Substitutions in a minibinder against a MATH domain-containing protein

The binder covered a patch of aromatic and positively charged side chains on the target's strands, together with an adjoining loop rich in proline and phenylalanine. The target was a MATH domain-containing protein from Araneidae, possibly a single domain of it, and the binder was an 81-residue helical design that met it mainly through helix 2. Every structure and effect on binding described here was computed from a model of the complex, not measured.

Target sequence: MSDDRTVAIIKEETCQGHRVCYDFSVNNIAARQTWPFKKIYQTHCKVLPTSWSFEMLFQYLPDNGNVSCYVTLSRTDTMNIPVKAFIWLRFSTANDQPFFVLPKIVTKDRMLPNDEIKESLLEILPFPEVGTSFNEELIVAVVIRIRHCHSKTDMDLAATACTDT

Starting binder sequence: NLRAEQIKEIMLRVADLIEDPEIRRLMKGWIIDEQPKVERAVERGLYDLEKLKEFIRKFAEQVGASPETLEKMLSIAEEIQ

Computed backbone of the complex, before any changes:
């Protein structure tokens, strides 16, 4: 049985799209050197189902004691109709100062199958000086939103209120 | 000598200048979630106007604010003197 940390997952459908939230913690990054995170997300949209591979790779930077993160969101279904993807990333620690790290926002319009969002977040902690090292729990919150897979009209024709799930 | 409630009000008003309503909503929620940390930092004397202005400049860059919008954001902070 894996000793991996529990990932909280919340999935929602609205008249404007589909959303998944991942909340998790990165521990012992200095000792581990790398910390991979991978999830498969399927929207199960009744109009245009899409599927996604989401990856984050956290890496300890020994030269300055900071952390980098590589983010990839790949569209893996075969439906040749474009959609819009949105990623919101939020980082915190238990002992950080207010506004420790700005949330990162990435969007990409007209994503087709096999298209990707790739982002490199270098030195995500605000203390990049040599001799300062990170050895705390990094709390990560991710929101992924997929839009333009259905319309408000599609939801209205299904005789479902936008807030029903 | 800023109070935590002043910092909250400033940052929420700064976020109101974000044009995209979804980004604006997420940023405002994040500002509210940061309030316990702001309260502790203010209590310890660790947060001042210059730090807040430095943060506002980074915030404006992140959301792609024009120079005009950045000036409006900074003027909101200046109101507390």
């Amino acid at each position: 049985m894996s000793d991996d940390r529990t990932v909280a997952i919340i999935k929602e459908e609205t008249c404007q799209g589909h959303r998944v939230c991942y909340d998790f913690s990165v521990n012992n990054i200095a000792a581990r050197q790398t910390w991979p995170f991978k999830k498969i997300y399927q929207t199960h949209c009744k109009v245009l189902p899409t599927s996604w591979s989401f990856e984050m790779l956290f890496q300890y930077l020994p030269d300055n004691g900071n952390v980098s993160c590589y983010v990839t969101l790949s569209r893996t279904d075969t439906m040749n109709i474009p959609v819009k993807a949105f990623i919101w990333l939020r980082f915190s620690t238990a002992n950080d100062q207010p506004f420790f790290v700005l949330p990162k926002i990435v969007t990409k319009d007209r994503m087709l199958p096999n298209d990707e969002i790739k982002e490199s977040l270098l030195e995500i902690l605000p203390f990049p000086e040599v001799g300062t090292s990170f050895n705390e729990e990094l709390i990560v919150a991710v929101v992924i939103r997929i839009r333009h897979c259905h319309s408000k009209t599609d939801m209205d024709l299904a005789a479902t209120a936008c807030t029903d799930t | 000598n800023l109070r935590a409630e002043q910092i909250k009000e400033i940052m929420l008003r700064v976020a109101d200048l974000i044009e995209d309503p979804e980004i604006r909503r997420l940023m405002k929620g994040w500002i509210i979630d940061e309030q316990p940390k702001v309260e502790r930092a203010v209590e310890r004397g660790l947060y001042d106007l210059e730090k807040l202005k430095e943060f506002i400049r980074k915030f404006a860059e992140q959301v792609g604010a024009s120079p005009e919008t950045l000036e409006k954001m900074l003027s909101i902070a200046e109101e507390i003197q």

Each step made substitutions in the incumbent, the best binder so far, and was compared with it. Substitutions were carried forward only when the variant became the incumbent.

Step 1. E34D with A41I was predicted to impair binding. Binder E34 had rested against target F99 and hydrogen-bonded to its backbone, whereas the shorter D34 formed a salt bridge with target R90. I41 did not keep alanine's contact with target P98, and the binder shifted. A looser hold on the target loop probably explained the loss.

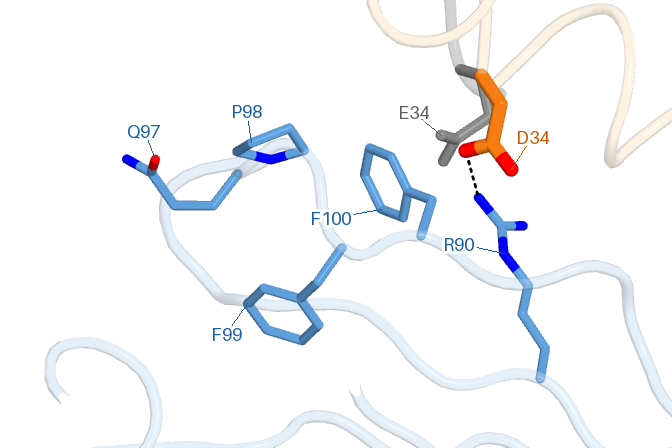
E34D near target R90, P98 and F99, with the old side chain in gray, the new one in orange and target residues in blue. Throughout, dashed lines are the polar contacts of just the one model drawn; a bond that most other predictions lack is treated as absent in the text.

Step 2. With I23L and M27I, predicted binding was weaker. Binder position 23 kept target I105 but lost F86, while position 27 kept target W88 but lost P103. Both substitutions preserved hydrophobic character, which suggested that side-chain shape also mattered on this patch.

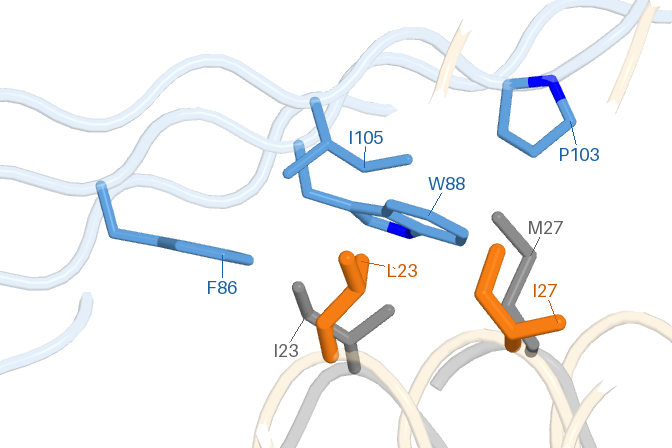
I23L and M27I beside target F86, W88, P103 and I105.

Step 3. K37Y and F55V brought a large predicted loss. Binder K37 had paired with target D96 and touched P98, and binder F55 had lain against target F99 and L102. The variant could not be placed reliably, so its contacts were unknown. Removing the charge, shrinking the aromatic side chain, or both may have been responsible.

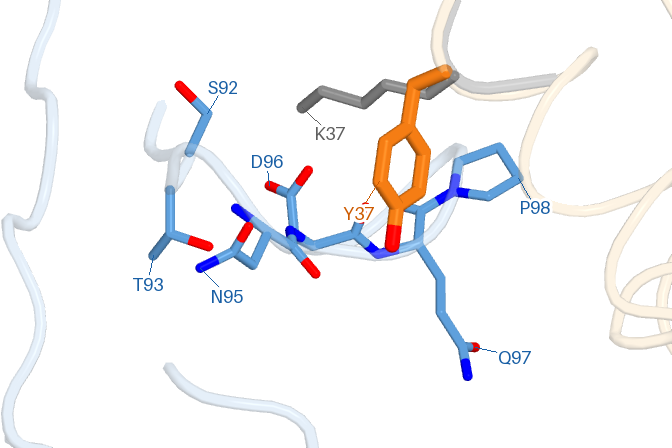
K37Y near target D96, Q97 and P98, with the variant laid onto the earlier design's pose.

Step 4. The variant with I23M and W30I was far inferior by the score. Binder W30 had spanned target R90, F99, L102 and P103, and binder I23 had met target F86 and I105. No dependable arrangement emerged afterward. Isoleucine plausibly could not replace a broad ring bridging strand and loop, although the effect of I23M was not separated.

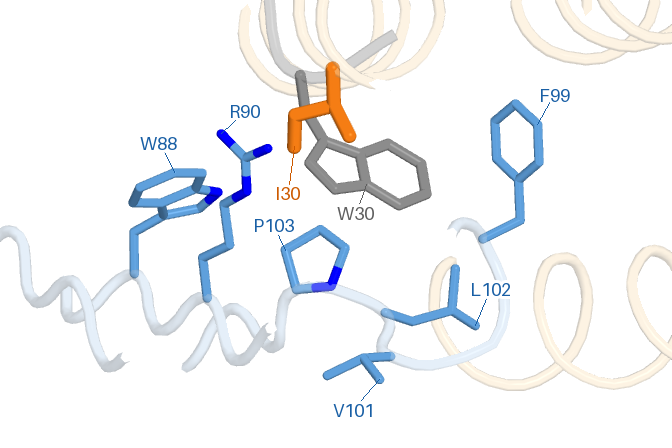
W30I among target R90, F99, L102 and P103.

Step 5. L26P and V38D weakened predicted binding. P26 still touched target F86 and W88, as leucine had, but D38 lost valine's contacts with target P98 and F99. A carboxylate is poorly suited to such nonpolar neighbours, and proline can strain a helix, so either substitution could have contributed.

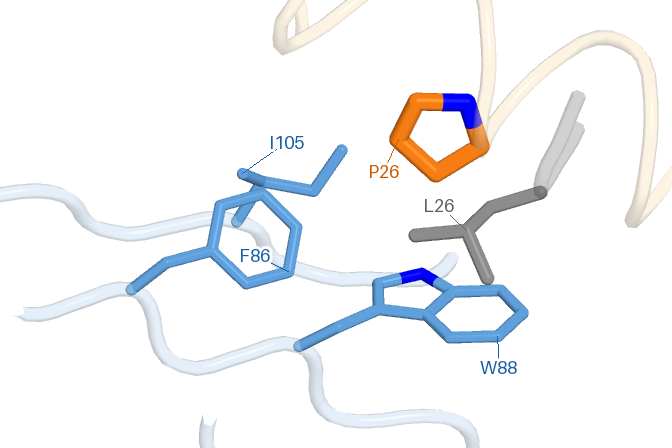
L26P beside target F86, W88 and I105.

Step 6. M27Q with Y47M was predicted to improve binding, and the variant became the incumbent. Q27 replaced methionine's nonpolar contact with target W88 by a hydrogen bond, while staying against P103. M47 only grazed target P98, where tyrosine had rested. Elsewhere, binder E22 reached target F86 and binder L26 reached target V143. A polar partner for the tryptophan may have helped, but neither substitution was tested alone.

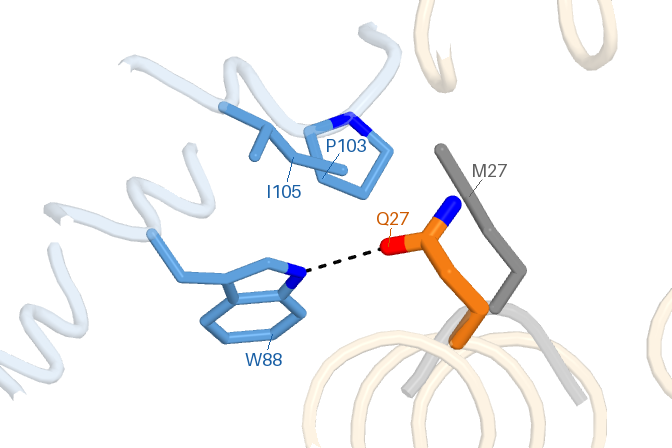
M27Q beside target W88, P103 and I105.

Step 7. Predicted binding was much weaker after W30N and F59R. Binder W30 had contacted target R90, F99, L102 and P103, whereas binder F59 had only brushed target L102. The new complex was too uncertain to interpret. Together with step 4, this pointed to a need for the large ring at position 30, though a charge at 59 might also have disturbed the binder.

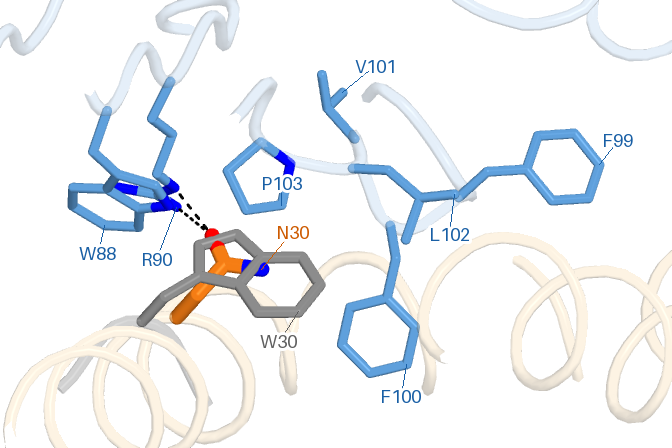
W30N among target W88, R90, F99, L102 and P103.

Step 8. I23E and K37Q were predicted to impair binding severely. Binder position 23 moved from target I105 to F86. Binder K37 had hydrogen-bonded to the target N95 backbone and run along D96, Q97 and P98, but Q37 touched F99 instead. The bond from binder Q27 to target W88 also disappeared. A new salt bridge between binder D20 and target R145 apparently did not offset the lost loop contacts and an acid placed against an aromatic ring.

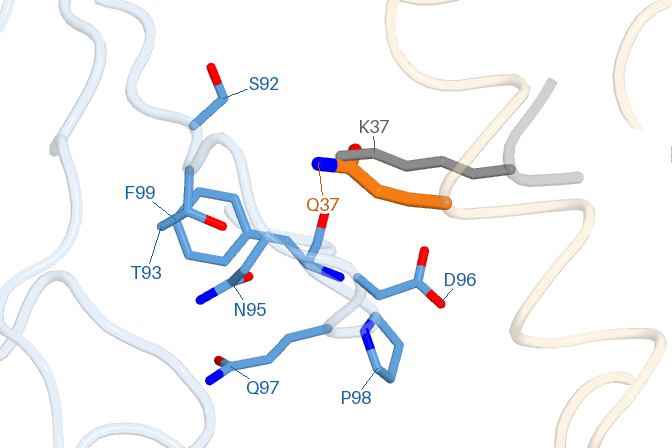
K37Q beside target N95, D96, Q97, P98 and F99.

Step 9. M11E with K58Q gave a predicted loss. Q58 kept lysine's contact with target L102, but E11 gave up methionine's contact with target F99 and only skimmed F100. The binder shifted, its W30 and E34 also leaving target F99, while its R44 and L46 reached target P98. A charge near the loop's phenylalanines may have prompted the rearrangement.

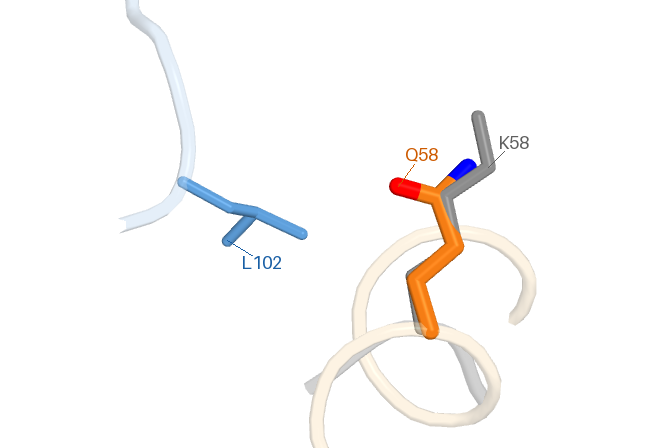
K58Q beside target L102, with the old binder laid onto the new pose.

Step 10. E34K and R40Q left the design far inferior by the score. K34 lost glutamate's contact and backbone hydrogen bond with target F99 and paired with D96 instead. Binder R40 had held that aspartate, whereas Q40 made no lasting contact. As in step 1, replacing E34 accompanied a predicted loss despite a new salt bridge, suggesting that glutamate's length and charge both suited the site.

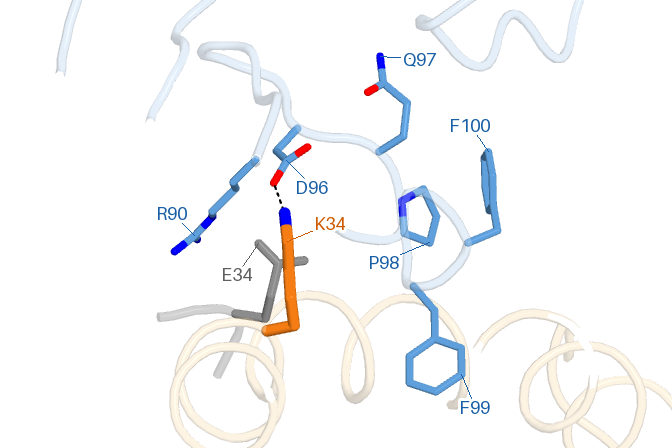
E34K near target R90, D96 and F99.

Step 11. With M11W and Q27Y, predicted binding was weaker. W11 stayed against target F99, as methionine had. Y27 lay against target W88, P103 and I105 and bonded to the P103 backbone, but lacked glutamine's hydrogen bond to W88. Although other contacts formed, binder E22, L26 and W30 lost interactions with target R19, V143 and R90, respectively. The bulkier rings may have unsettled helix 2.

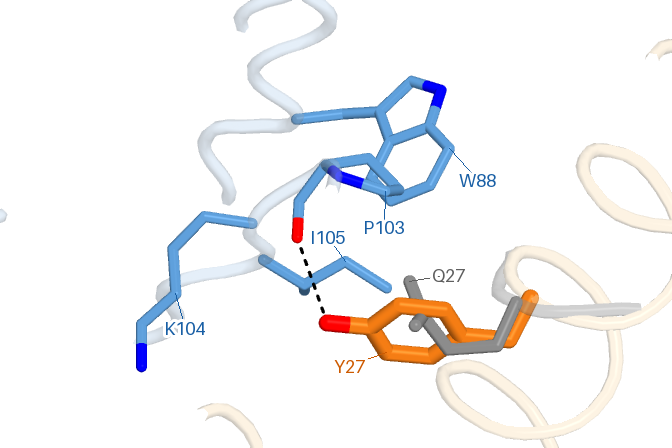
Q27Y near target W88, P103 and I105, with the old binder laid onto the new pose.

Step 12. L26R and F55I produced a large predicted loss. Binder L26 had sat among target F86, W88 and V143, and binder F55 against target F99. The variant's placement was unreliable. Arginine probably fitted badly in a hydrophobic site flanked by target arginines, but as in step 3, the ring at position 55 had also been removed.

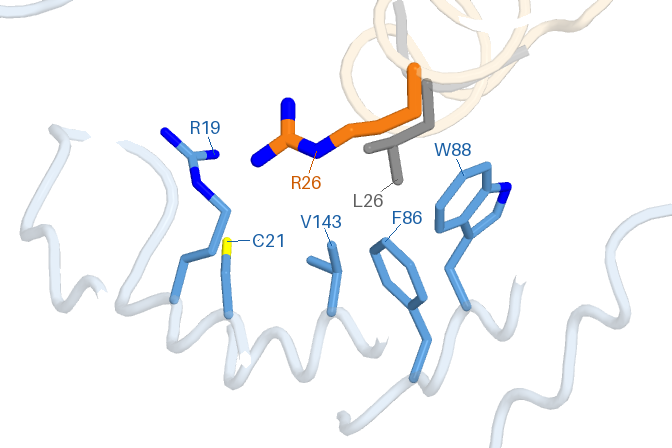
L26R near target R19, F86, W88 and V143, with the variant laid onto the earlier design's pose.

Step 13. R40K and Q62D made predicted binding stronger, and both entered the incumbent. Binder Q62 had touched target P103 and K104 and bonded to the P103 backbone, whereas D62 formed a salt bridge with K104 and bonded to the I105 backbone. K40 gave up arginine's salt bridge with target D96 and lay along D96, Q97 and P98. The binder shifted, its W30 trading target F99 for F100 and a hydrogen bond to the V101 backbone, while its Q27 lost the bond to target W88. The new charge pair was a plausible contributor, but could not be separated from R40K or the shift.

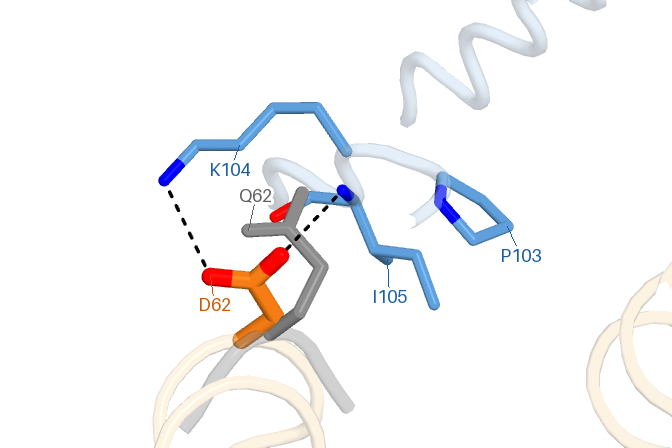
Q62D beside target P103, K104 and I105, with the old binder laid onto the new pose.

Step 14. The variant with L46F and F55Y was superior by the score and became the incumbent. F46 kept leucine's contacts with target P98 and F127 and added P128. Y55 retained ring contacts with target F100 and L102 and added a hydrogen bond to the F100 backbone. Binder Q27 regained its bond to target W88, and binder E34 bonded to target S92. Both substitutions extended existing contacts, which may have explained the predicted gain.

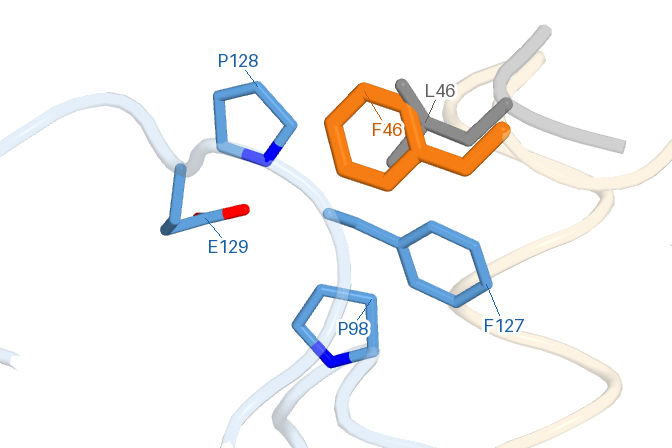
L46F beside target P98, F127, P128 and E129.

Step 15. I7V with L26V was predicted to impair binding greatly. Binder I7 had made only a glancing contact with target F100, while binder L26 had met target F86, W88 and V143. No trustworthy complex was obtained. Valine is shorter than leucine and less favorable in a helix, yet proline had kept contacts at this position in step 5, so the contacts did not fully explain a loss this large.

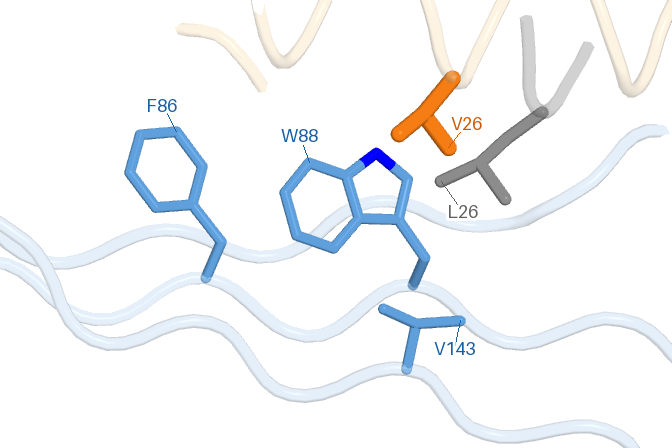
L26V among target F86, W88 and V143.

Step 16. P36E and D62N resulted in a predicted loss. E36 did not retain proline's contact with target N95. N62 hydrogen-bonded to the target backbone at L102, P103 and I105 but lacked aspartate's salt bridge with K104, and binder L26 lost target V143. The result was consistent with a useful negative charge at position 62, although P36E could equally have mattered.

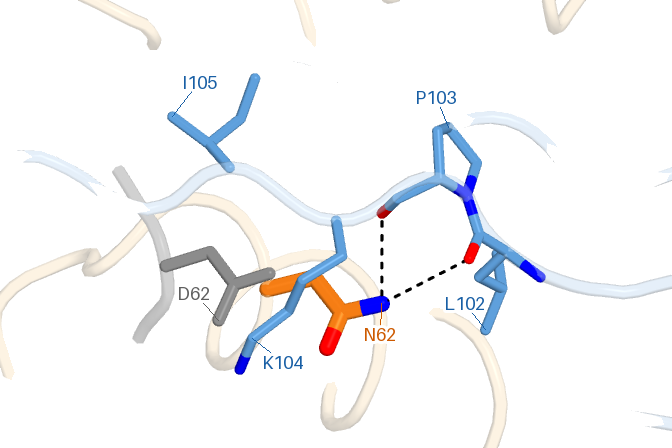
D62N beside target L102, P103, K104 and I105.

The best design overall came from step 14. It carried M27Q, R40K, L46F, Y47M, F55Y and Q62D, its interface was modelled with confidence, and its predicted binding was far stronger than that of the starting binder.

Final binder sequence: NLRAEQIKEIMLRVADLIEDPEIRRLQKGWIIDEQPKVEKAVERGFMDLEKLKEYIRKFAEDVGASPETLEKMLSIAEEIQ

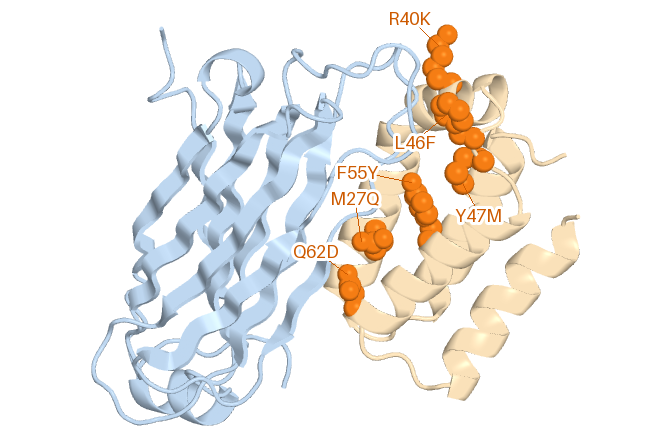
The whole final complex, with the target in pale blue, the binder in pale orange and the side chains that differ from the start as orange spheres.

Because substitutions came in pairs, preferences at single positions remained inferences. The predictions favored a hydrophobic center on binder helix 2, with isoleucine at 23 against target F86, leucine at 26 among target F86, W88 and V143, and tryptophan at 30 between target R90 and the loop from F100 to P103. Around it they favored polar side chains with specific partners: glutamine at 27 for target W88, glutamate at 34 for target R90 and S92, and lysines at 37 and 40 along the target loop around N95 to P98. Beyond that helix, they favored phenylalanine at 46 against target P98, F127 and P128, tyrosine at 55 reaching the target F100 backbone, and aspartate at 62 opposite target K104.

The predictions disfavored variants that removed the rings at binder positions 30 or 55, replaced L26, E34 or K37, or put charges at the nonpolar positions 11, 23, 26 and 38. Even exchanges among similar hydrophobic residues accompanied predicted losses, so this surface appeared to need the shape of each side chain as well as its chemistry.